User: The target is an SCP domain-containing protein from Haemonchus placei, possibly a single domain of it: MYTNDLVWSDEWAKKALDWAKSPEYSENVDPDLVVAGRRLIDNASDKPVWKKILDVLEDQFDEAEAELESLPPGTVYGCSGYMGTRNTKDDYVTAVCLYEKQ

The starting design is a nanobody: QVQLQESGGGLVQAGGSLRLSCAASGGISSRYGMGWFRQAPGKEREFVAASVWIIHSTYYADSVRGRFTISRDNAKNTVYLEMNSLKPEDTAVYYCAARRIGDVDDARPDEDSFWGQGTQVTVSS

Structure prediction before any mutation:
């Protein structure tokens, strides 16, 4: 899937952020495709948050290649990432892309 | 078979500006970002800026943040680096590269990366 076929949407990026922050948000949206992943934070890693988000997305794009290639040109989409930094050992990096066919 | 071609380097006075361009021939997978690296004499190649267009995001090394701007023309598979407030320490050969998005700031060449020939930027004091 090449990005030239897809249309970035700030609105869908905000939805993706809301989804990444709260799994319950998925009940409020109906995207045609969800590409999302979540990875435990390695406390020994000093990798920047943005790199951790890209690592998750690379894996998820690899896994969703067939679905992504089937999206029609003009599909709108947005992506976001979120790192939960709560006071527990369950900190996660979540990355979400949401797609809507036109 | 991706080929990258840089242009726009040159000699400029401190405080001045330059715009570099990097055109990619052939298709670039959505799993790649495009960006800029630089290497000053006697130093290791270092990351400058990257554009990961599939997630509509840009990234900068701390040393250039606020002075350099990367942008992309999606229709032309071309990235630009607008360099403002240039300093003598910005003097280097600037390389365009296409990197897997998981390695977008990694200056070490590998079999999954594509690199341009480099363009010299010299900032005189």
């Amino acid at each position: 899937m090449y990005t030239n076929d897809l249309v970035w949407s700030d609105e869908w990026a905000k939805k993706a952020l809301d989804w990444a922050k709260s799994p319950e948000y998925s009940e409020n949206v109906d995207p045609d495709l969800v590409v999302a992943g979540r990875r435990l934070i390695d406390n020994a890693s000093d990798k920047p948050v943005w790199k951790k988000i890209l690592d998750v997305l690379e894996d998820q794009f690899d896994e969703a290649e067939a679905e992504l290639e089937s999206l029609p040109p003009g599909t709108v989409y947005g992506c976001s990432g979120y790192m939960g930094t709560r006071n527990t050992k369950d900190d996660y990096v979540t990355a979400v892309c949401l797609y809507e066919k036109q | 078979q991706v080929q990258l071609q840089e242009s726009g380097g040159g000699l400029v006075q401190a405080g001045g500006s330059l715009r570099l361009s990097c055109a990619a021939s052939g298709g670039i997978s959505s799993r790649y970002g495009m960006g800029w690296f630089r290497q000053a004499p006697g130093k290791e190649r270092e990351f400058v800026a990257a554009s990961v267009w599939i997630i509509h995001s840009t990234y900068y090394a701390d040393s250039v943040r606020g002075r350099f701007t990367i942008s992309r023309d999606n229709a032309k598979n071309t990235v630009y680096l607008e360099m403002n407030s240039l300093k003598p320490e910005d003097t280097a050969v600037y390389y365009c590269a296409a990197r897997r998005i998981g390695d977008v700031d990694d200056a070490r060449p590998d079999e999954d990366s594509f690199w341009g020939q480099g363009t010299q930027v010299t900032v005189s004091s």

How does it sit?

Reply: The structures and outcomes are all computed, so any change in binding is a prediction, not a measurement. Residues are numbered sequentially along each chain, not by an antibody scheme.

The binder lies mainly against a helical stretch of the target. From CDR2, Val52, Ile54, Ile55 and Tyr59 cover the target's Trp50, Leu54, Leu57, Phe61 and Cys79, while His56 meets Trp8. From CDR3, Ile101 and Val104 add nonpolar contact, Arg100 pairs with the target's Glu58 and Asp62, and Asp105 with its Lys51. In CDR1, Ser30 touches the target's Tyr2, and Arg31 pairs with its Asp62 and Glu65. This design is the first template.

User: What does V52L+I55Y do?

Reply: It is expected to reduce affinity sharply. In the template, Val52 and Ile55 both rest on the target's Leu54, and Ile55 also reaches Leu57 and Cys79. Larger side chains may crowd this patch, but the variant has no reliable placement to confirm that.

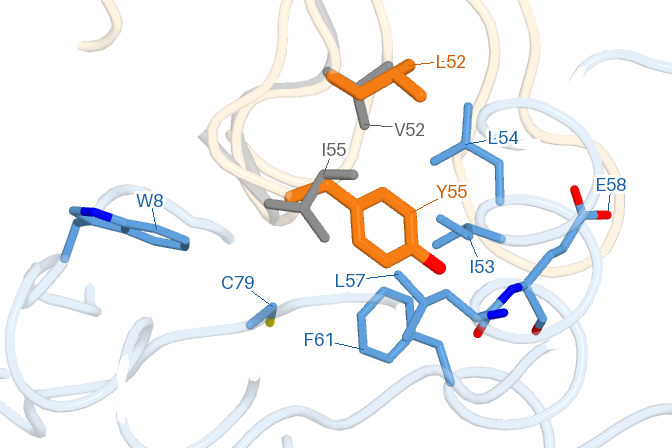
V52L+I55Y laid onto the template's pose near target Leu54, Leu57 and Cys79, with old side chains gray, new ones orange and target residues blue. Dashes in these pictures mark polar contacts in a single prediction; a bond that most other predictions lack is treated as absent in the text.

User: And Y59A+D105Q?

Reply: Predicted binding is greatly reduced, and the pose becomes uncertain. Alanine lacks the ring that covers the target's Trp50 and Leu54, and glutamine lacks the charge that pairs with its Lys51. Either loss could matter.

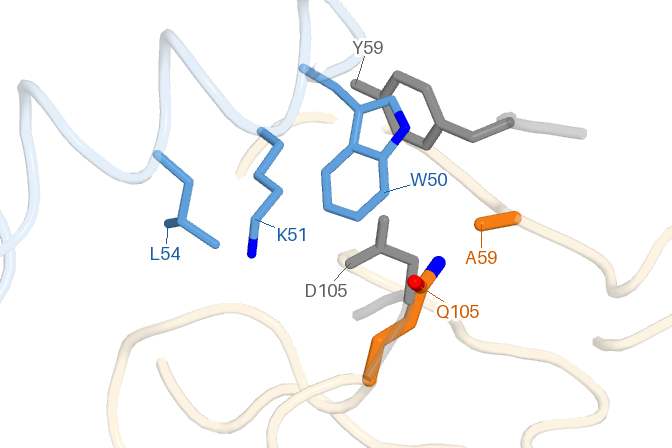
Y59A+D105Q beside target Trp50, Lys51 and Leu54.

User: How does I54W+H56I fare?

Reply: It ranks far lower, with no trustworthy pose. The binder's Ile54 lies against the target's Phe61 and hydrogen-bonds through its backbone to Tyr77, where tryptophan may be too bulky. The histidine ring beside the target's Trp8 goes too.

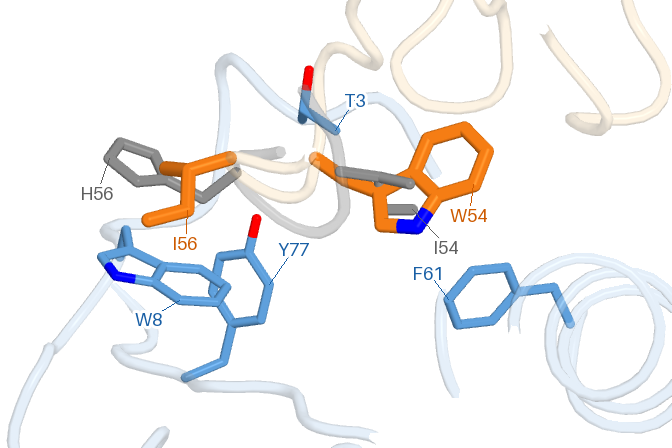
I54W+H56I laid onto the template's pose near target Trp8, Phe61 and Tyr77.

User: What about S30N+I54F+I55T+D103E?

Reply: Computed binding goes down steeply, and no dependable complex emerges. Phenylalanine adds bulk by the target's Phe61, and threonine brings a hydroxyl to its nonpolar Leu54 and Leu57. Both are plausible costs, inseparable from the other mutations.

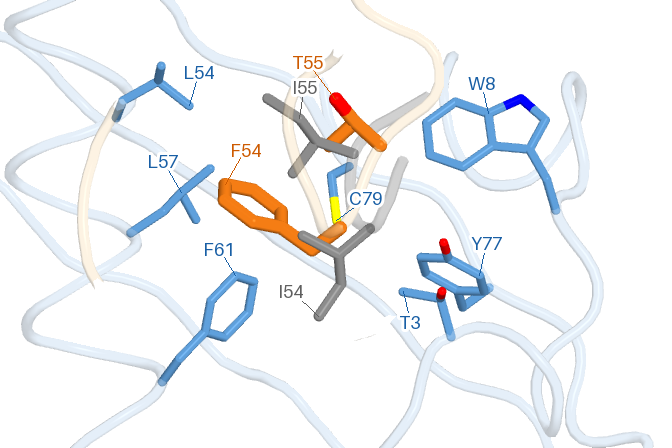
I54F and I55T laid onto the template's pose near target Leu54, Leu57 and Phe61.

User: And S29T+G102L?

Reply: The pair is computed to be unfavorable. Thr29 only grazes the target's Tyr2. Leu102 lies against the acidic Asp55 and Glu58, without glycine's backbone hydrogen bond to Glu58. The binder's Trp53 gains contacts, but its Ile55 and Ile101 lose the target's Leu57, suggesting a looser nonpolar fit.

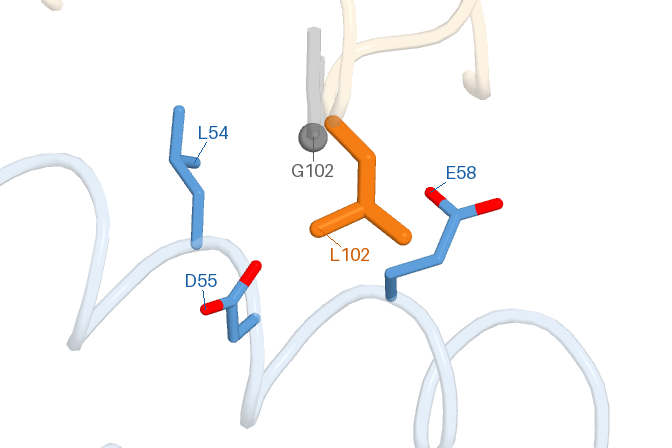
G102L beside target Leu54, Asp55 and Glu58.

User: What happens with S29D+V52Y+Y59Q+G102S?

Reply: This variant ranks far lower and cannot be placed reliably. Val52 and Tyr59 both touch the target's Leu54 in the template, so enlarging one and removing the other's ring may spoil that fit.

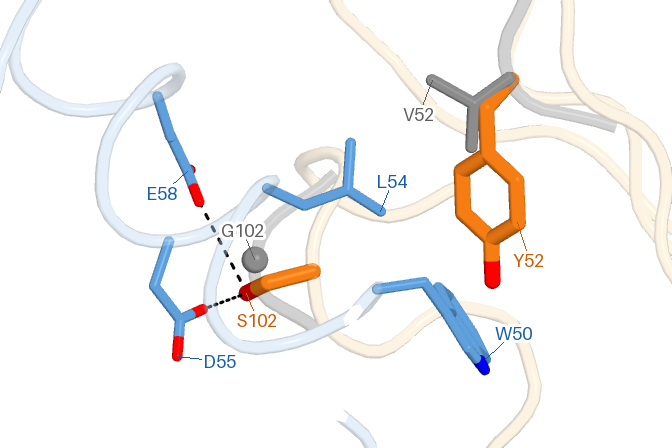
V52Y and G102S near target Trp50, Leu54 and Glu58.

User: And R31I+Y59S+D103E+D105N?

Reply: A large drop in affinity is expected, and the pose is unresolved. The mutations remove the charges that pair with the target's Asp62, Glu65 and Lys51, along with the ring on its Trp50. No single cause stands out.

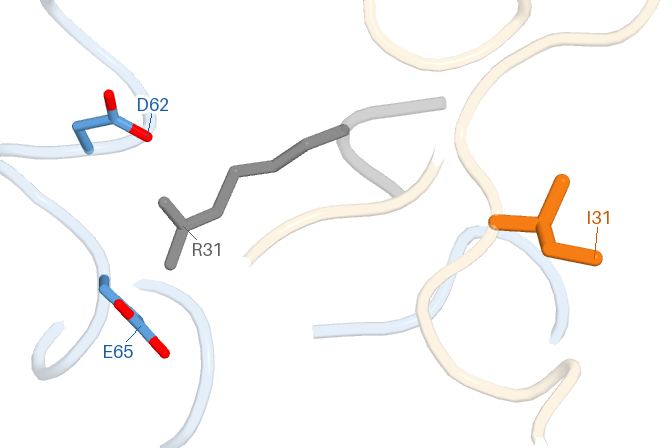
R31I laid onto the template's pose near target Asp62 and Glu65.

User: How about H56W+D105I?

Reply: It is computed to be strongly unfavorable, again without a credible pose. Tryptophan needs more room than histidine beside the target's Trp8, and isoleucine cannot form Asp105's salt bridge to Lys51.

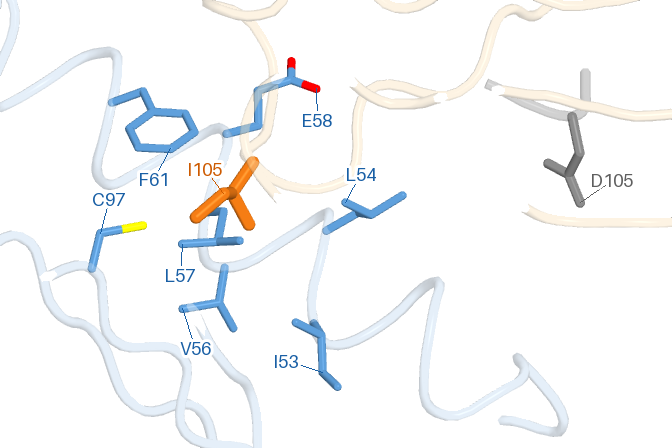
D105I laid onto the template's pose, with target Leu54, Leu57 and Glu58 drawn.

User: What does S30F+H56G give?

Reply: Predicted binding is reduced. Phe30 trades serine's contact with the target's Tyr2 for Phe61 and Leu68, reasonable partners for an aromatic ring. Gly56, however, hardly reaches the target's Trp8, and that loss may outweigh any gain.

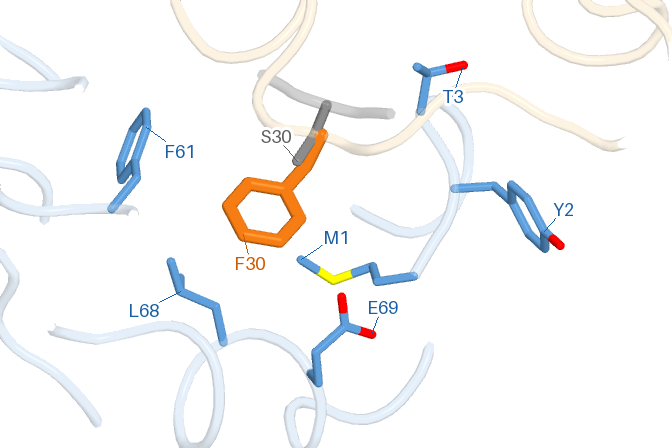
S30F near target Tyr2, Phe61 and Leu68.

User: And I101Y+D103H?

Reply: Computed binding falls a long way, and the pose shifts. Tyr101 hydrogen-bonds to the target's Asp62 but gives up isoleucine's contacts with Leu57 and Phe61. His103, replacing an aspartate that only brushes the target, meets its Leu54 and bonds to Asp55. The new polar contacts apparently cannot replace the nonpolar fit.

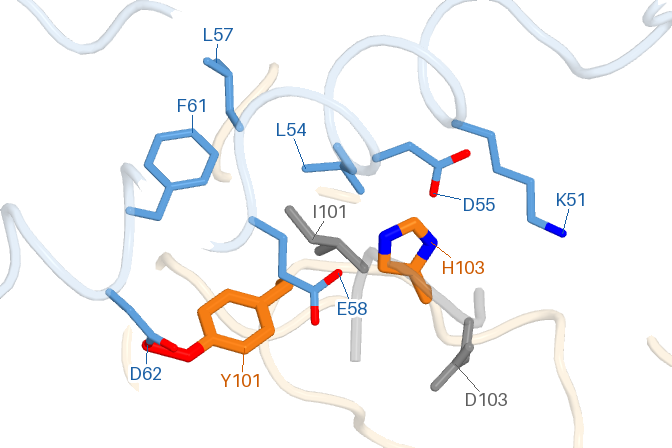
I101Y+D103H near target Asp55, Leu57, Phe61 and Asp62.

User: What about S30F+G102D?

Reply: It is expected to enhance affinity and becomes the template. Phe30 nestles among the target's Met1, Thr3, Phe61 and Leu68, and the binder's backbone bonds to Met1 and Thr3. Asp102 loses glycine's hydrogen bond and sits near the like-charged Asp55 and Glu58 of the target. Phe30, now with His56 intact, thus looks the likelier source of the gain, though it is not isolated.

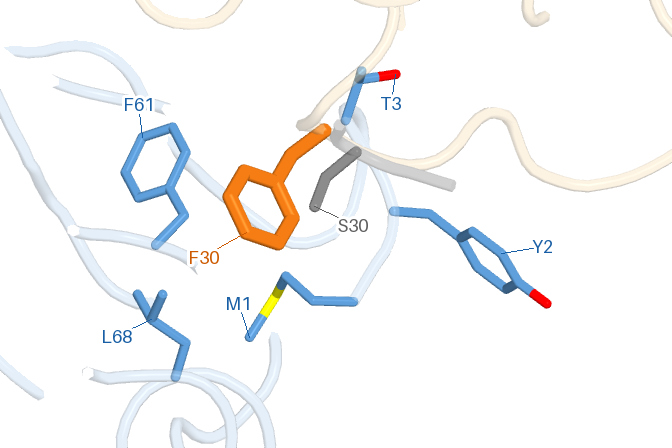
S30F among target Met1, Thr3, Phe61 and Leu68.

User: On that template, what does G27K+R31S+I55V+D102G do?

Reply: Predicted binding is improved, and all four mutations carry forward. Lys27 forms salt bridges with the target's Glu65 and Glu69. Ser31 gives up arginine's salt bridges but hydrogen-bonds to Asp62. Val55 keeps the target's Leu54 and Cys79 and adds Phe61. Restoring Gly102 recovers the backbone bond to Glu58 and presumably relieves repulsion. The credit belongs to the set.

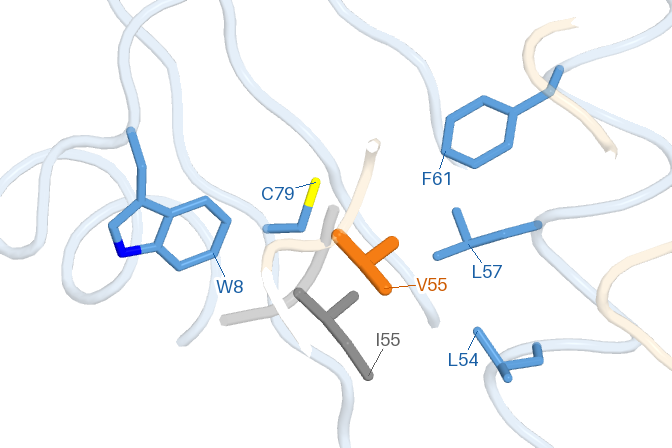
I55V near target Leu54, Phe61 and Cys79.

User: And K27H+I54A?

Reply: This variant ranks higher and becomes the template. His27 loses lysine's salt bridges and only skims the target's Met1 and Thr3. Ala54 retains both the contact with the target's Phe61 and the backbone bond to Tyr77, while the binder's Phe30 gains Leu6. A smaller side chain at 54 may let the surfaces settle closer.

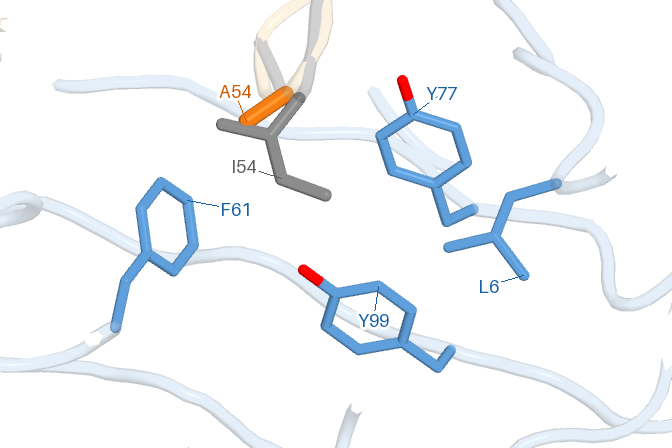
I54A near target Leu6, Phe61 and Tyr77.

User: How does S29F+I101F compare?

Reply: Computed binding goes down. Phe29 moves from serine's faint contact with the target's Tyr2 to Glu65, and Phe101 touches the same residues as isoleucine. The binder's Ala54 loses its bond to Tyr77, perhaps because the added bulk displaces CDR2.

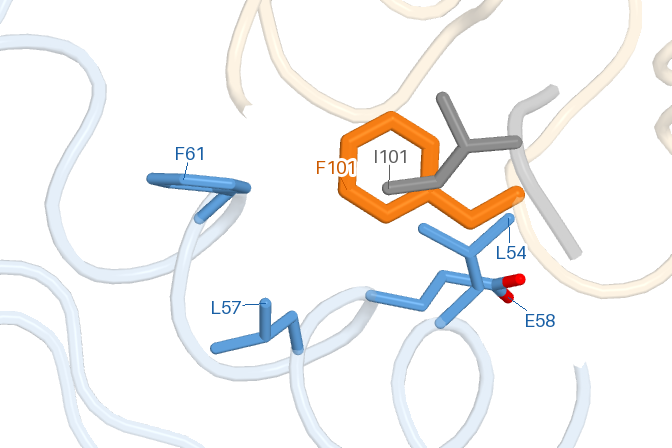
I101F against target Leu54, Leu57, Glu58 and Phe61.

User: And H27D+S31L?

Reply: Predicted binding is much reduced, with no reliable pose. Leucine cannot make Ser31's hydrogen bond to the target's Asp62, and aspartate brings negative charge toward an already acidic surface. Either could contribute.

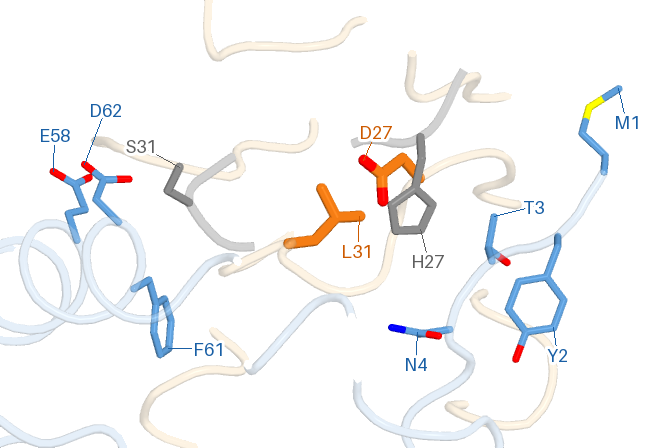
H27D+S31L near target Met1, Thr3, Glu58 and Asp62.

User: What about H27N+S29Y+Y59K+G102R?

Reply: The combination is computed to be highly unfavorable, although Arg102 keeps the backbone bond and adds salt bridges to the target's Glu58 and Asp59. Asn27 and Tyr29 touch the target's Tyr2 and Met1. Lys59 keeps Trp50 but loses Leu54, and the binder's Ile101 loses Leu57, so weaker nonpolar packing may be the cost.

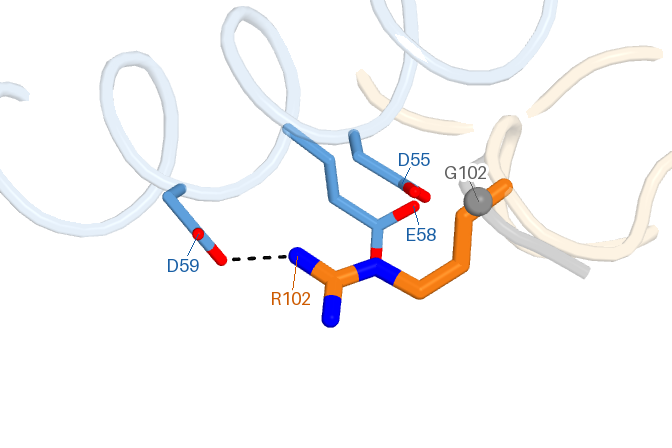
G102R beside target Asp55, Glu58 and Asp59.

User: And H27G+A54I?

Reply: Restoring these starting residues is expected to reduce affinity greatly. Gly27 has no lasting contact. Ile54 keeps alanine's interactions and also leans on the target's Tyr77, but the binder's Phe30 loses Leu6. That fits a preference for a small residue at 54, though the contacts hardly explain so large a drop.

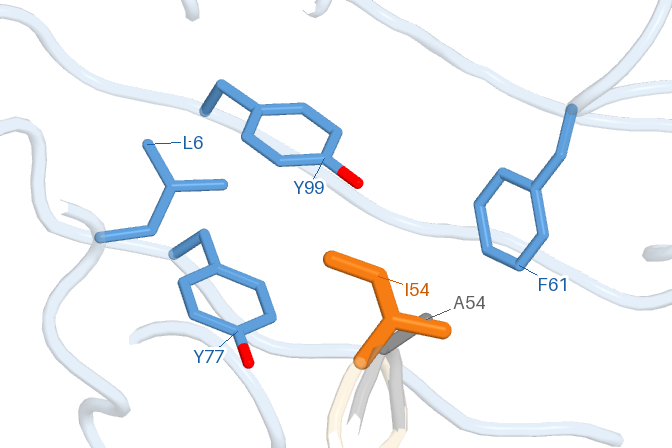
A54I near target Leu6, Phe61 and Tyr77.

User: What does S31A+R100S do?

Reply: It ranks lower. Ala31 loses the hydrogen bond to the target's Asp62, and Ser100 offers a hydrogen bond to Glu58 in place of salt bridges to Glu58 and Asp62. This acidic patch seems underserved, and the binder's Ala54 also loses its bond to Tyr77.

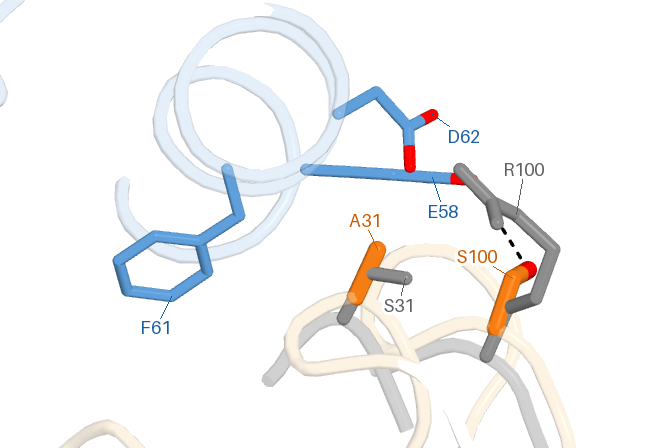
S31A+R100S near target Glu58, Phe61 and Asp62.

User: And V55Q+R100K?

Reply: Predicted binding is reduced. Gln55 touches the target's Leu57 and Cys79 but leaves Leu54 and Phe61, probably a poor exchange on a nonpolar patch. Lys100 keeps the salt bridge to Asp62 but not the one to Glu58, and Ala54's bond to the target's Tyr77 disappears again.

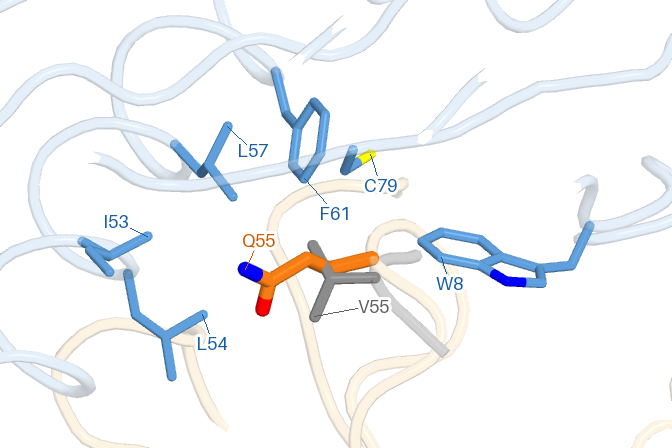
V55Q near target Leu54, Leu57, Phe61 and Cys79.

User: Which design comes out best overall?

Reply: The template reached with K27H+I54A, which differs from the start by G27H+S30F+R31S+I54A+I55V. It ranks far higher than the starting design, and its interface is predicted with confidence.

Its sequence is: QVQLQESGGGLVQAGGSLRLSCAASGHISFSYGMGWFRQAPGKEREFVAASVWAVHSTYYADSVRGRFTISRDNAKNTVYLEMNSLKPEDTAVYYCAARRIGDVDDARPDEDSFWGQGTQVTVSS

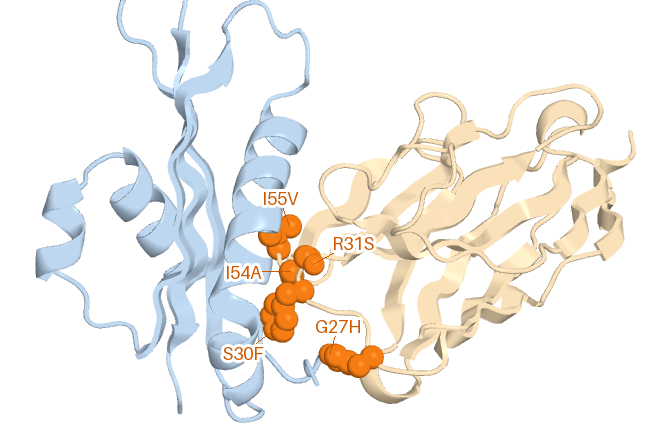
The final complex, with the target pale blue, the binder pale orange and side chains that differ from the start as orange spheres.

User: So what does this target want from a binder?

Reply: The predictions favor a close nonpolar fit bordered by polar contacts, with the caution that every variant changes several positions together.

The target's Leu54, Leu57, Phe61 and Cys79 are best served by compact aliphatic side chains: the binder's Val52, Ala54, Val55 and Ile101. The backbone at 53 and 54 hydrogen-bonds to the target's Tyr77. Rings suit the margins, with Phe30 against the target's Tyr2, Leu6, Phe61 and Leu68, His56 against Trp8, and Tyr59 against Trp50 and Leu54.

For the target's acidic Glu58 and Asp62, the favored partners are Arg100, the small hydrogen-bonding Ser31 and the backbone of Gly102. Its Lys51 pairs with the binder's Asp105.

The predictions argue against aromatic bulk at binder positions 52, 54, 55 and 101, polar side chains at 55, and replacing His56, Tyr59, Arg100 or Asp105. Extra salt bridges alone are no sign of a better design, since the top-ranked one does without those of Lys27 and Arg31.